Student: The target is an RloB domain-containing protein from Aeromonas, possibly just one domain of it.

Target sequence: MKRKKILKKTLIFVGEGVAERVFLLHLRSFFSDGSLAITVKSAGGKGPEHIIDDAIRTWQCEGYDYCAVLLDTDIAWPNKIVKEANQRGVLLIGSSPCIEGYLLKLLGHPVPVESRICKSKLDELGFGPTTDKKSFERHLSQDVISKHLKGDCQDEVIYKVNLAMKGVAFK

Starting 85-residue minibinder: QEKMTLEQYLEMEQELVKYLVRRGSNNTAFVQQAYYQVRQKNKSGIYTEADLDEVVQILREMGMKEEELEQVAAFQKAMLAKLRQ

This is the structural model for those sequences.
Amino acid sequence: MKRKKILKKTLIFVGEGVAERVFLLHLRSFFSDGSLAITVKSAGGKGPEHIIDDAIRTWQCEGYDYCAVLLDTDIAWPNKIVKEANQRGVLLIGSSPCIEGYLLKLLGHPVPVESRICKSKLDELGFGPTTDKKSFERHLSQDVISKHLKGDCQDEVIYKVNLAMKGVAFK
Amino acid sequence: QEKMTLEQYLEMEQELVKYLVRRGSNNTAFVQQAYYQVRQKNKSGIYTEADLDEVVQILREMGMKEEELEQVAAFQKAMLAKLRQ
């Protein structure tokens, strides 16, 4: 019962949909060191404003210590909600242009500017459904992920996710 | 006055992100968003210093602090001067 007497800090990590949730859960399996209680959810949302607002509301209403959000950068984030998130200390992490484009990058492929091309390219490579954890397990091994944790990778999604899941990206 | 292709504009975004990372900034997603928003408004494929000024304005609206905004503006001017060669 010793762990129950030690208060862990808590993180709510919100992604747009199932693909982001599966990706974040896959990364949690590598990055969590037990120092932080990490909850991952999908917003079920329809764009950046809804996703960020859902994350802020969940964070405040459920009393989490930290809040992080994973968003595609190919859709405009309303400046007002971004400013609110920034002022509150919410960590916004952007996958460019979209999660499929970032997955192409992780797999060592060129990243098209257009998100629909990223999606078709990832499908052509045989990644499998991004809603299926087995797709991530097959293609994003620890070796693949660790390549992107070295020095010059501080702008990488997985680098920022790693720091967030260890509680060191906040304040 | 000075004109950039889409390719040069996107490269400036990439280099600015790298620059801010080296300075310890966590605002790289905001930069990516600001560059995206300008690109959505300007579909001509030609970008100017006015577009770079609008990037800075959007970053200000997102709540980036003035000290970092000055760094962004200075970086963009330095990169633009480099392209003129």

What is the site like?

Tutor: It centres on target residues T73 to W77, a loop with accessible backbone, beside a helix bearing N79, V82 and N86. An acidic stretch around D155 lies nearby. All structures and outcomes here are computed, not measured.

Student: What if the binder takes Q to I at position 33 and Q to L at position 37? Both glutamines hydrogen-bond to the target loop's backbone, and Q37 also to target N79.

Tutor: That is predicted to be severely damaging, with no reliable pose. Neither new side chain can hydrogen-bond, which probably leaves the loop's polar groups unsatisfied.

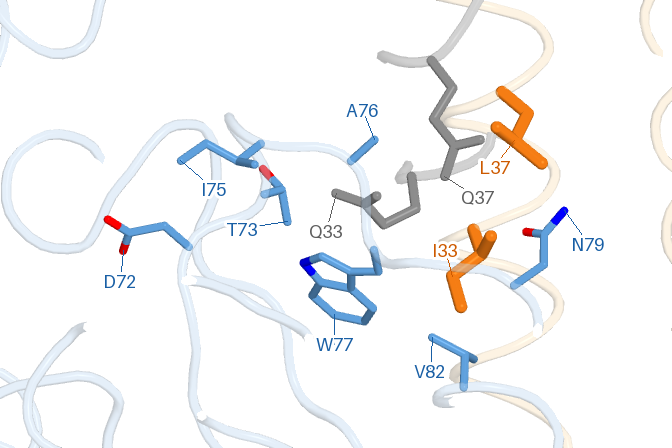
Swaps at binder positions 33 and 37 near target T73, I75, W77 and N79, with old side chains gray, new ones orange and target residues blue. Only one of the repeated predictions is pictured each time, with dashes for its possible hydrogen bonds; the discussion ignores those that don't recur across predictions.

Student: And Y to F at position 19 with K to S at position 65? Neither has a steady target partner.

Tutor: The pair is predicted to be tolerated, changing little, and neither replacement makes a lasting contact. The starting binder remains the best design so far.

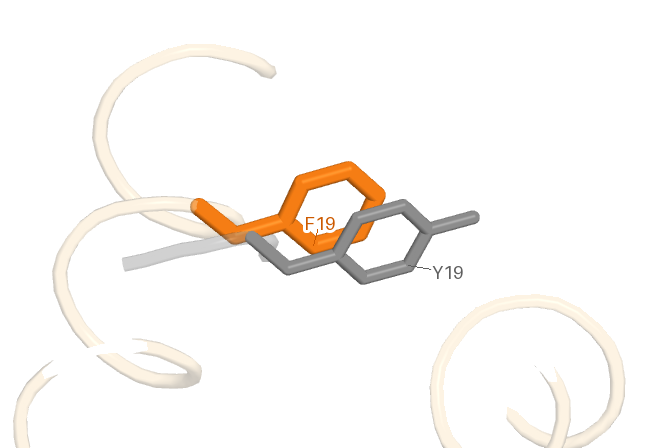
Y to F at position 19, with no target residue near enough to draw.

Student: What about E to Q at position 61 and G to Y at position 63? E61 hydrogen-bonds to target N79, and G63's backbone to target N86.

Tutor: This variant is predicted to be damaging. Its placement is uncertain, so contacts cannot say why.

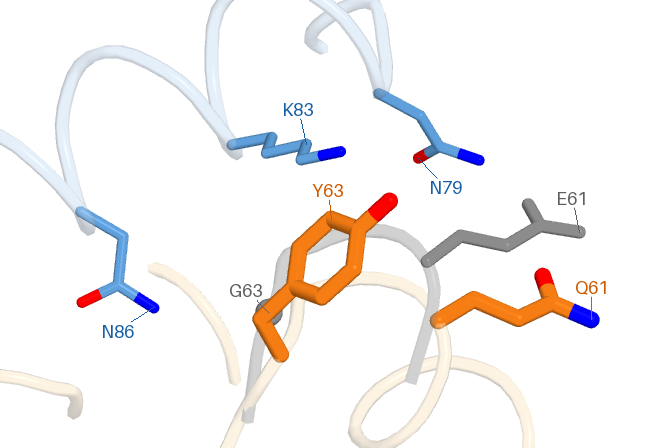
Swaps at binder positions 61 and 63 near target N79, K83 and N86.

Student: Binder Y36 lies against target D74, I75 and A76, hydrogen-bonding to D74's backbone. Suppose Y to H at position 36 joins Q to R at position 37 and E to D at position 61, both partners of target N79?

Tutor: Heavy damage is predicted, and no dependable complex emerges. Several hydrogen bonds are at stake, so no single swap takes the blame.

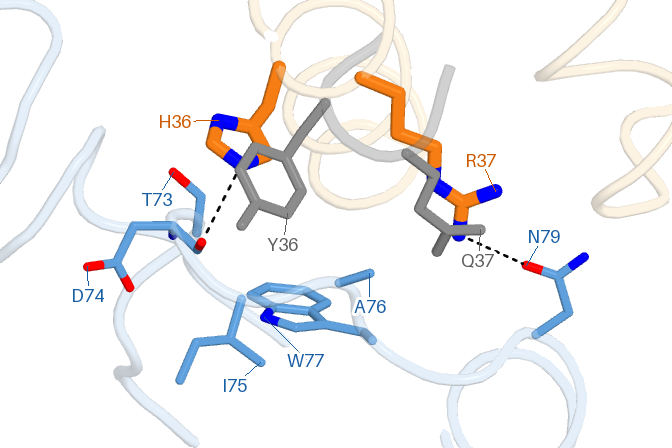
Swaps at binder positions 36 and 37 near target D74, A76, W77 and N79.

Student: And Y to S at position 36 alone, replacing that ring against the loop?

Tutor: By itself it is predicted to be very damaging. The binder finds no clear pose, likely because serine is too short to cover the loop or reach its backbone.

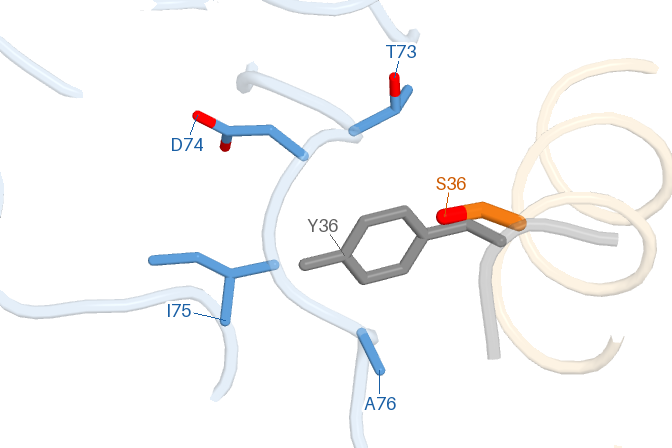
Y to S at position 36, beside target T73 to A76.

Student: How about Q to R at position 32, R to A at position 39 and E to I at position 61? The originals respectively hydrogen-bond to target S96, graze V113 and hydrogen-bond to N79.

Tutor: Together they are predicted to be strongly damaging, leaving no trustworthy pose. Losing the bond to N79 may contribute, but that swap is not isolated.

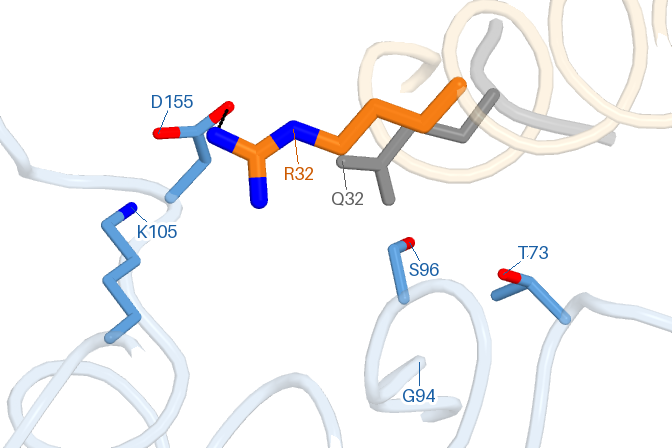
Q to R at position 32, near target T73, S96, K105 and D155.

Student: Binder F30 rests on target V82, N86 and L92. What of F to I at position 30, plus Y to W at position 36 and Q to D at position 37, both loop contacts?

Tutor: The prediction is very damaging, without a settled pose. Plausibly, tryptophan cannot reproduce tyrosine's hydroxyl bond, and aspartate lacks glutamine's reach and donor group.

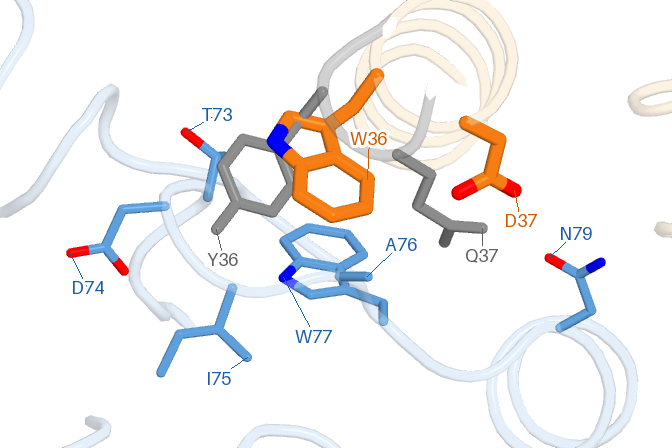
Swaps at binder positions 36 and 37 near target D74, I75, W77 and N79.

Student: Take F to M at position 30, Q to M at position 37 and G to Q at position 63. All three originals touch the target helix.

Tutor: This too is predicted to be badly damaging. No convincing complex forms, perhaps because an aromatic ring and a hydrogen-bonding amide go together.

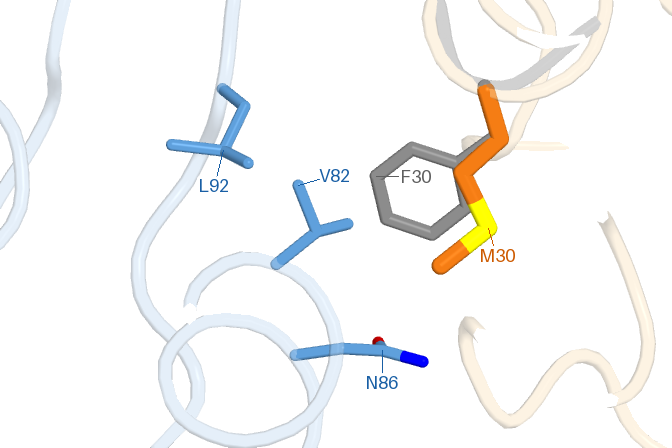
F to M at position 30, overlaid on the earlier design's pose, near target V82, N86 and L92.

Student: Binder M62 sits against target N79 and V82. What does M to E at position 62 do?

Tutor: It is predicted to be severely damaging, with no reliable placement. Burying a charge against the nonpolar V82 is probably costly.

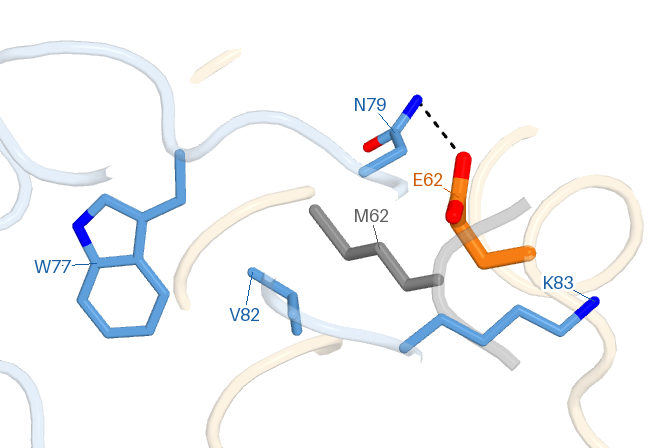
M to E at position 62, near target W77, N79, V82 and K83.

Student: And M to V at position 62, at that same patch?

Tutor: Valine is predicted to be advantageous, giving a new best design so far. It keeps both contacts and adds a backbone hydrogen bond to target N86. A less flexible nonpolar side chain may seat the backbone better.

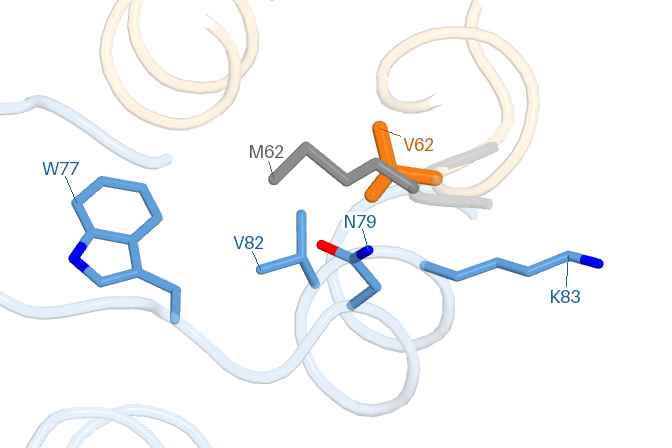
M to V at position 62, near target W77, N79, V82 and K83.

Student: From there, what about V to M at position 62, on the target helix, with Y to F at position 19, which has no steady contact?

Tutor: That is predicted to be strongly damaging. Position 62 loses its bond to target N86, binder Q32 loses its bond to target S96, and binder V17 and V21 leave target E156. Since F19 still has no steady partner, methionine is the likelier cause.

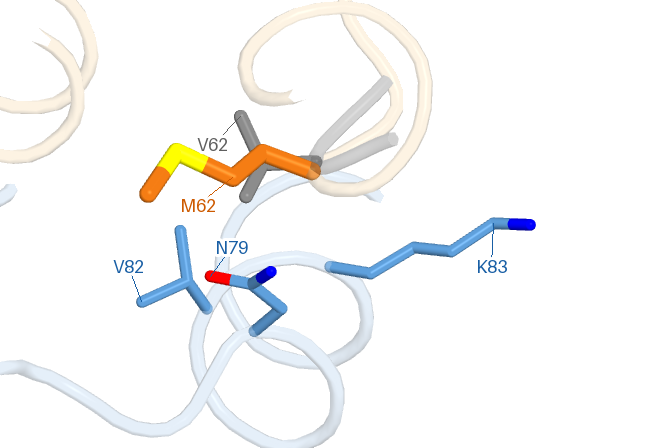
V to M at position 62, near target N79, V82 and K83.

Student: What about Q to R at position 32 and Q to H at position 37? These currently hydrogen-bond to target S96 and N79, respectively.

Tutor: The pair is predicted to be advantageous, and both carry forward. R32 keeps the S96 bond and forms a salt bridge with target E156, despite the target's positive K105 nearby. H37 trades N79 for target A76 and W77's backbone. The charge pairing may help, though the credit cannot be divided.

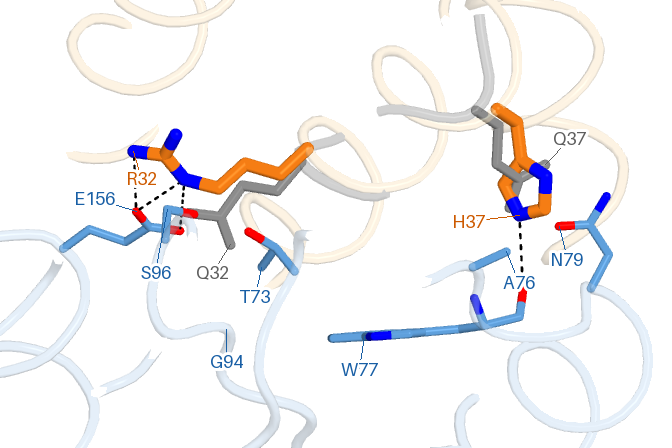
Swaps at binder positions 32 and 37 near target A76, W77, S96 and E156.

Student: Binder V21 leans on target E156. And V to A at position 21?

Tutor: It is predicted to be highly damaging. A21 shifts to target Q154 and D155, while binder V17 and T28 lose E156. Binder R22 and R32 gain salt bridges to target D152 and D155, apparently too little compensation.

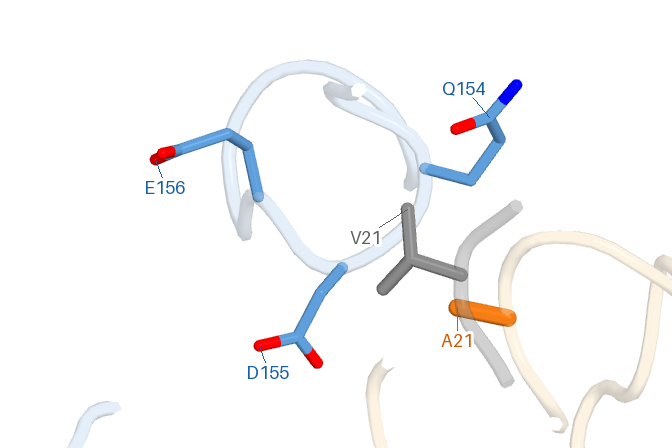
V to A at position 21, near target Q154, D155 and E156.

Student: Consider A to Q at position 29, F to V at position 30 and R to E at position 32. A29 nestles against target W77, L92 and I93, F30 covers V82, N86 and L92, and R32 pairs with E156.

Tutor: Severe damage is predicted, with no credible pose. Glutamine may crowd a tight spot, valine covers less surface, and glutamate could repel E156.

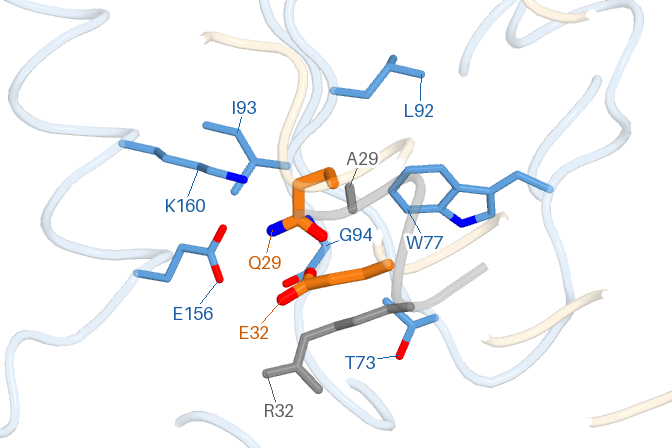
Swaps at binder positions 29 and 32 near target W77, L92, I93 and E156.

Student: What if V to A at position 21 comes with H to Q at position 37 and V to F at position 62? The old residues touch the target's E156, loop and helix, respectively.

Tutor: This combination is predicted to be advantageous and becomes the best design so far. Q37 bonds to both target W77's backbone and N79, and F62 keeps valine's contacts. A21 again moves to target Q154 and D155, while binder Q14 and R22 engage target D155 and D152. Alanine alone fares badly, so the other swaps presumably compensate, perhaps through fuller packing or the N79 bond.

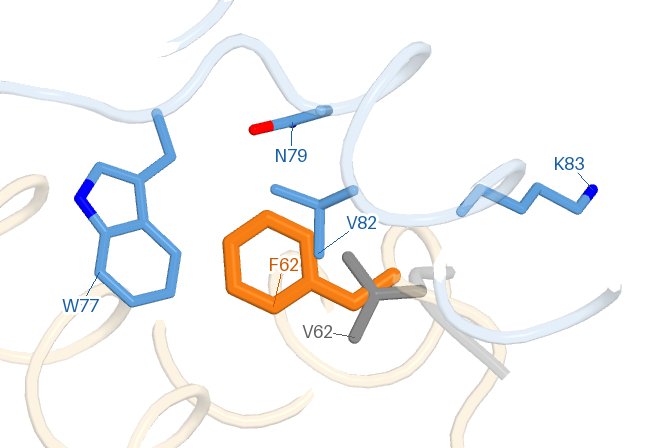
V to F at position 62, near target W77, N79, V82 and K83.

Student: And R to T at position 22 with Y to R at position 36? R22 pairs with target D152, and Y36 covers the loop.

Tutor: They are predicted to be very damaging. The pose becomes uncertain, plausibly because both a salt bridge and the ring's packing disappear.

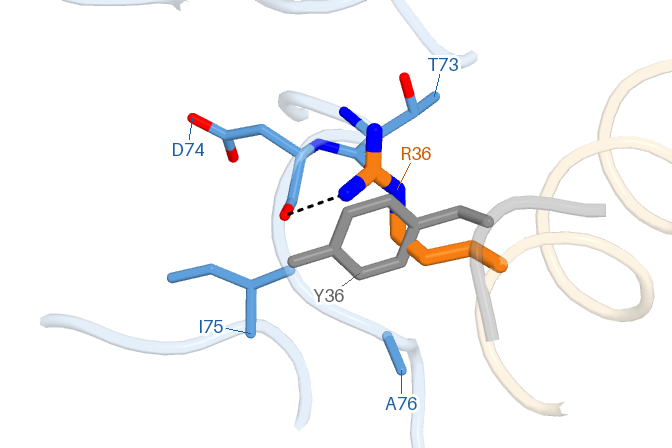
Y to R at position 36, beside target T73 to A76.

Student: What about G to Q at position 63 alone, where the backbone bonds to target N86?

Tutor: The swap is predicted to be damaging. Q63 keeps that bond and adds contacts with target K83 and Q87, but binder Q14 and A21 lose target D155. The larger residue may nudge the whole binder.

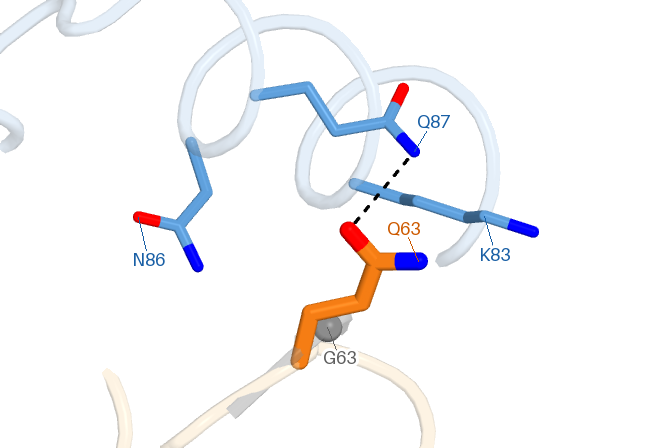
G to Q at position 63, near target K83, N86 and Q87.

Student: And F to L at position 30, where the ring meets target V82, N86 and L92?

Tutor: Leucine is predicted to be tolerated, making no real difference, and is not kept. It only brushes those residues and target W77, so lighter nonpolar contact may suffice.

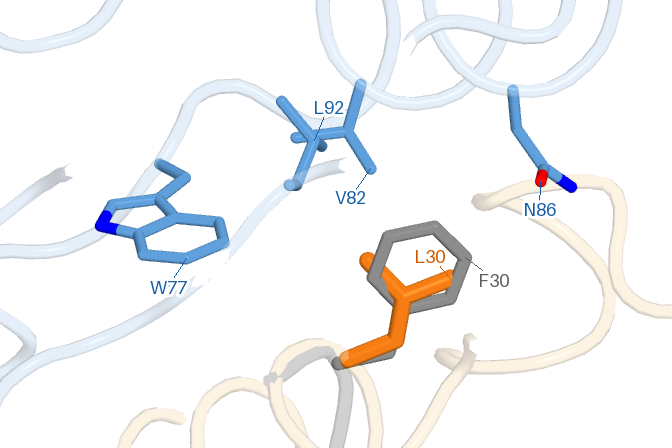
F to L at position 30, near target W77, V82, N86 and L92.

Student: Which design comes out best overall?

Tutor: The one carrying A21, R32 and F62, with Q37 restored. Together these swaps are predicted to be strongly advantageous over the start, with a confidently modelled interface.

Final sequence: QEKMTLEQYLEMEQELVKYLARRGSNNTAFVRQAYYQVRQKNKSGIYTEADLDEVVQILREFGMKEEELEQVAAFQKAMLAKLRQ

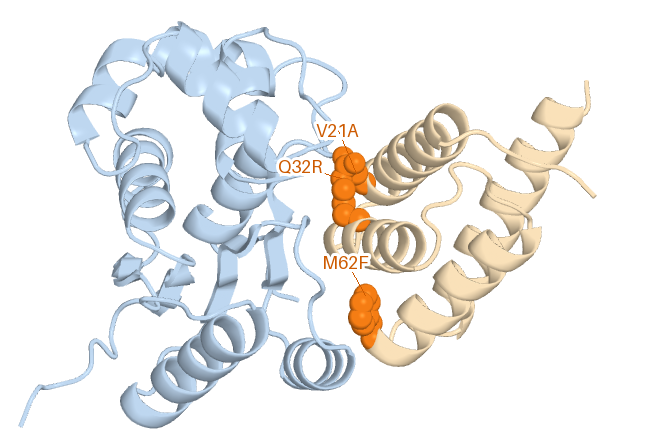
The final complex, with the target pale blue, the binder pale orange and side chains that differ from the start as orange spheres.

Student: So what does this target want from a binder?

Tutor: The predictions favor a helix that hydrogen-bonds to the target loop's backbone through Q33, Y36 and Q37. Tyrosine has the most direct support, and histidine can serve at 37. Alongside, they favor small A29, phenylalanine or leucine at 30, and R32 reaching target S96, though the evidence at 29 and 32 comes from combined swaps.

Against the target helix, they favor E61, nonpolar valine or phenylalanine at 62, and glycine at 63. Binder Q14 and R22 complement the acidic stretch. They argue against serine at 36, glutamate at 62, bulk at 63, making 33 and 37 both nonpolar, and shrinking 21 on its own.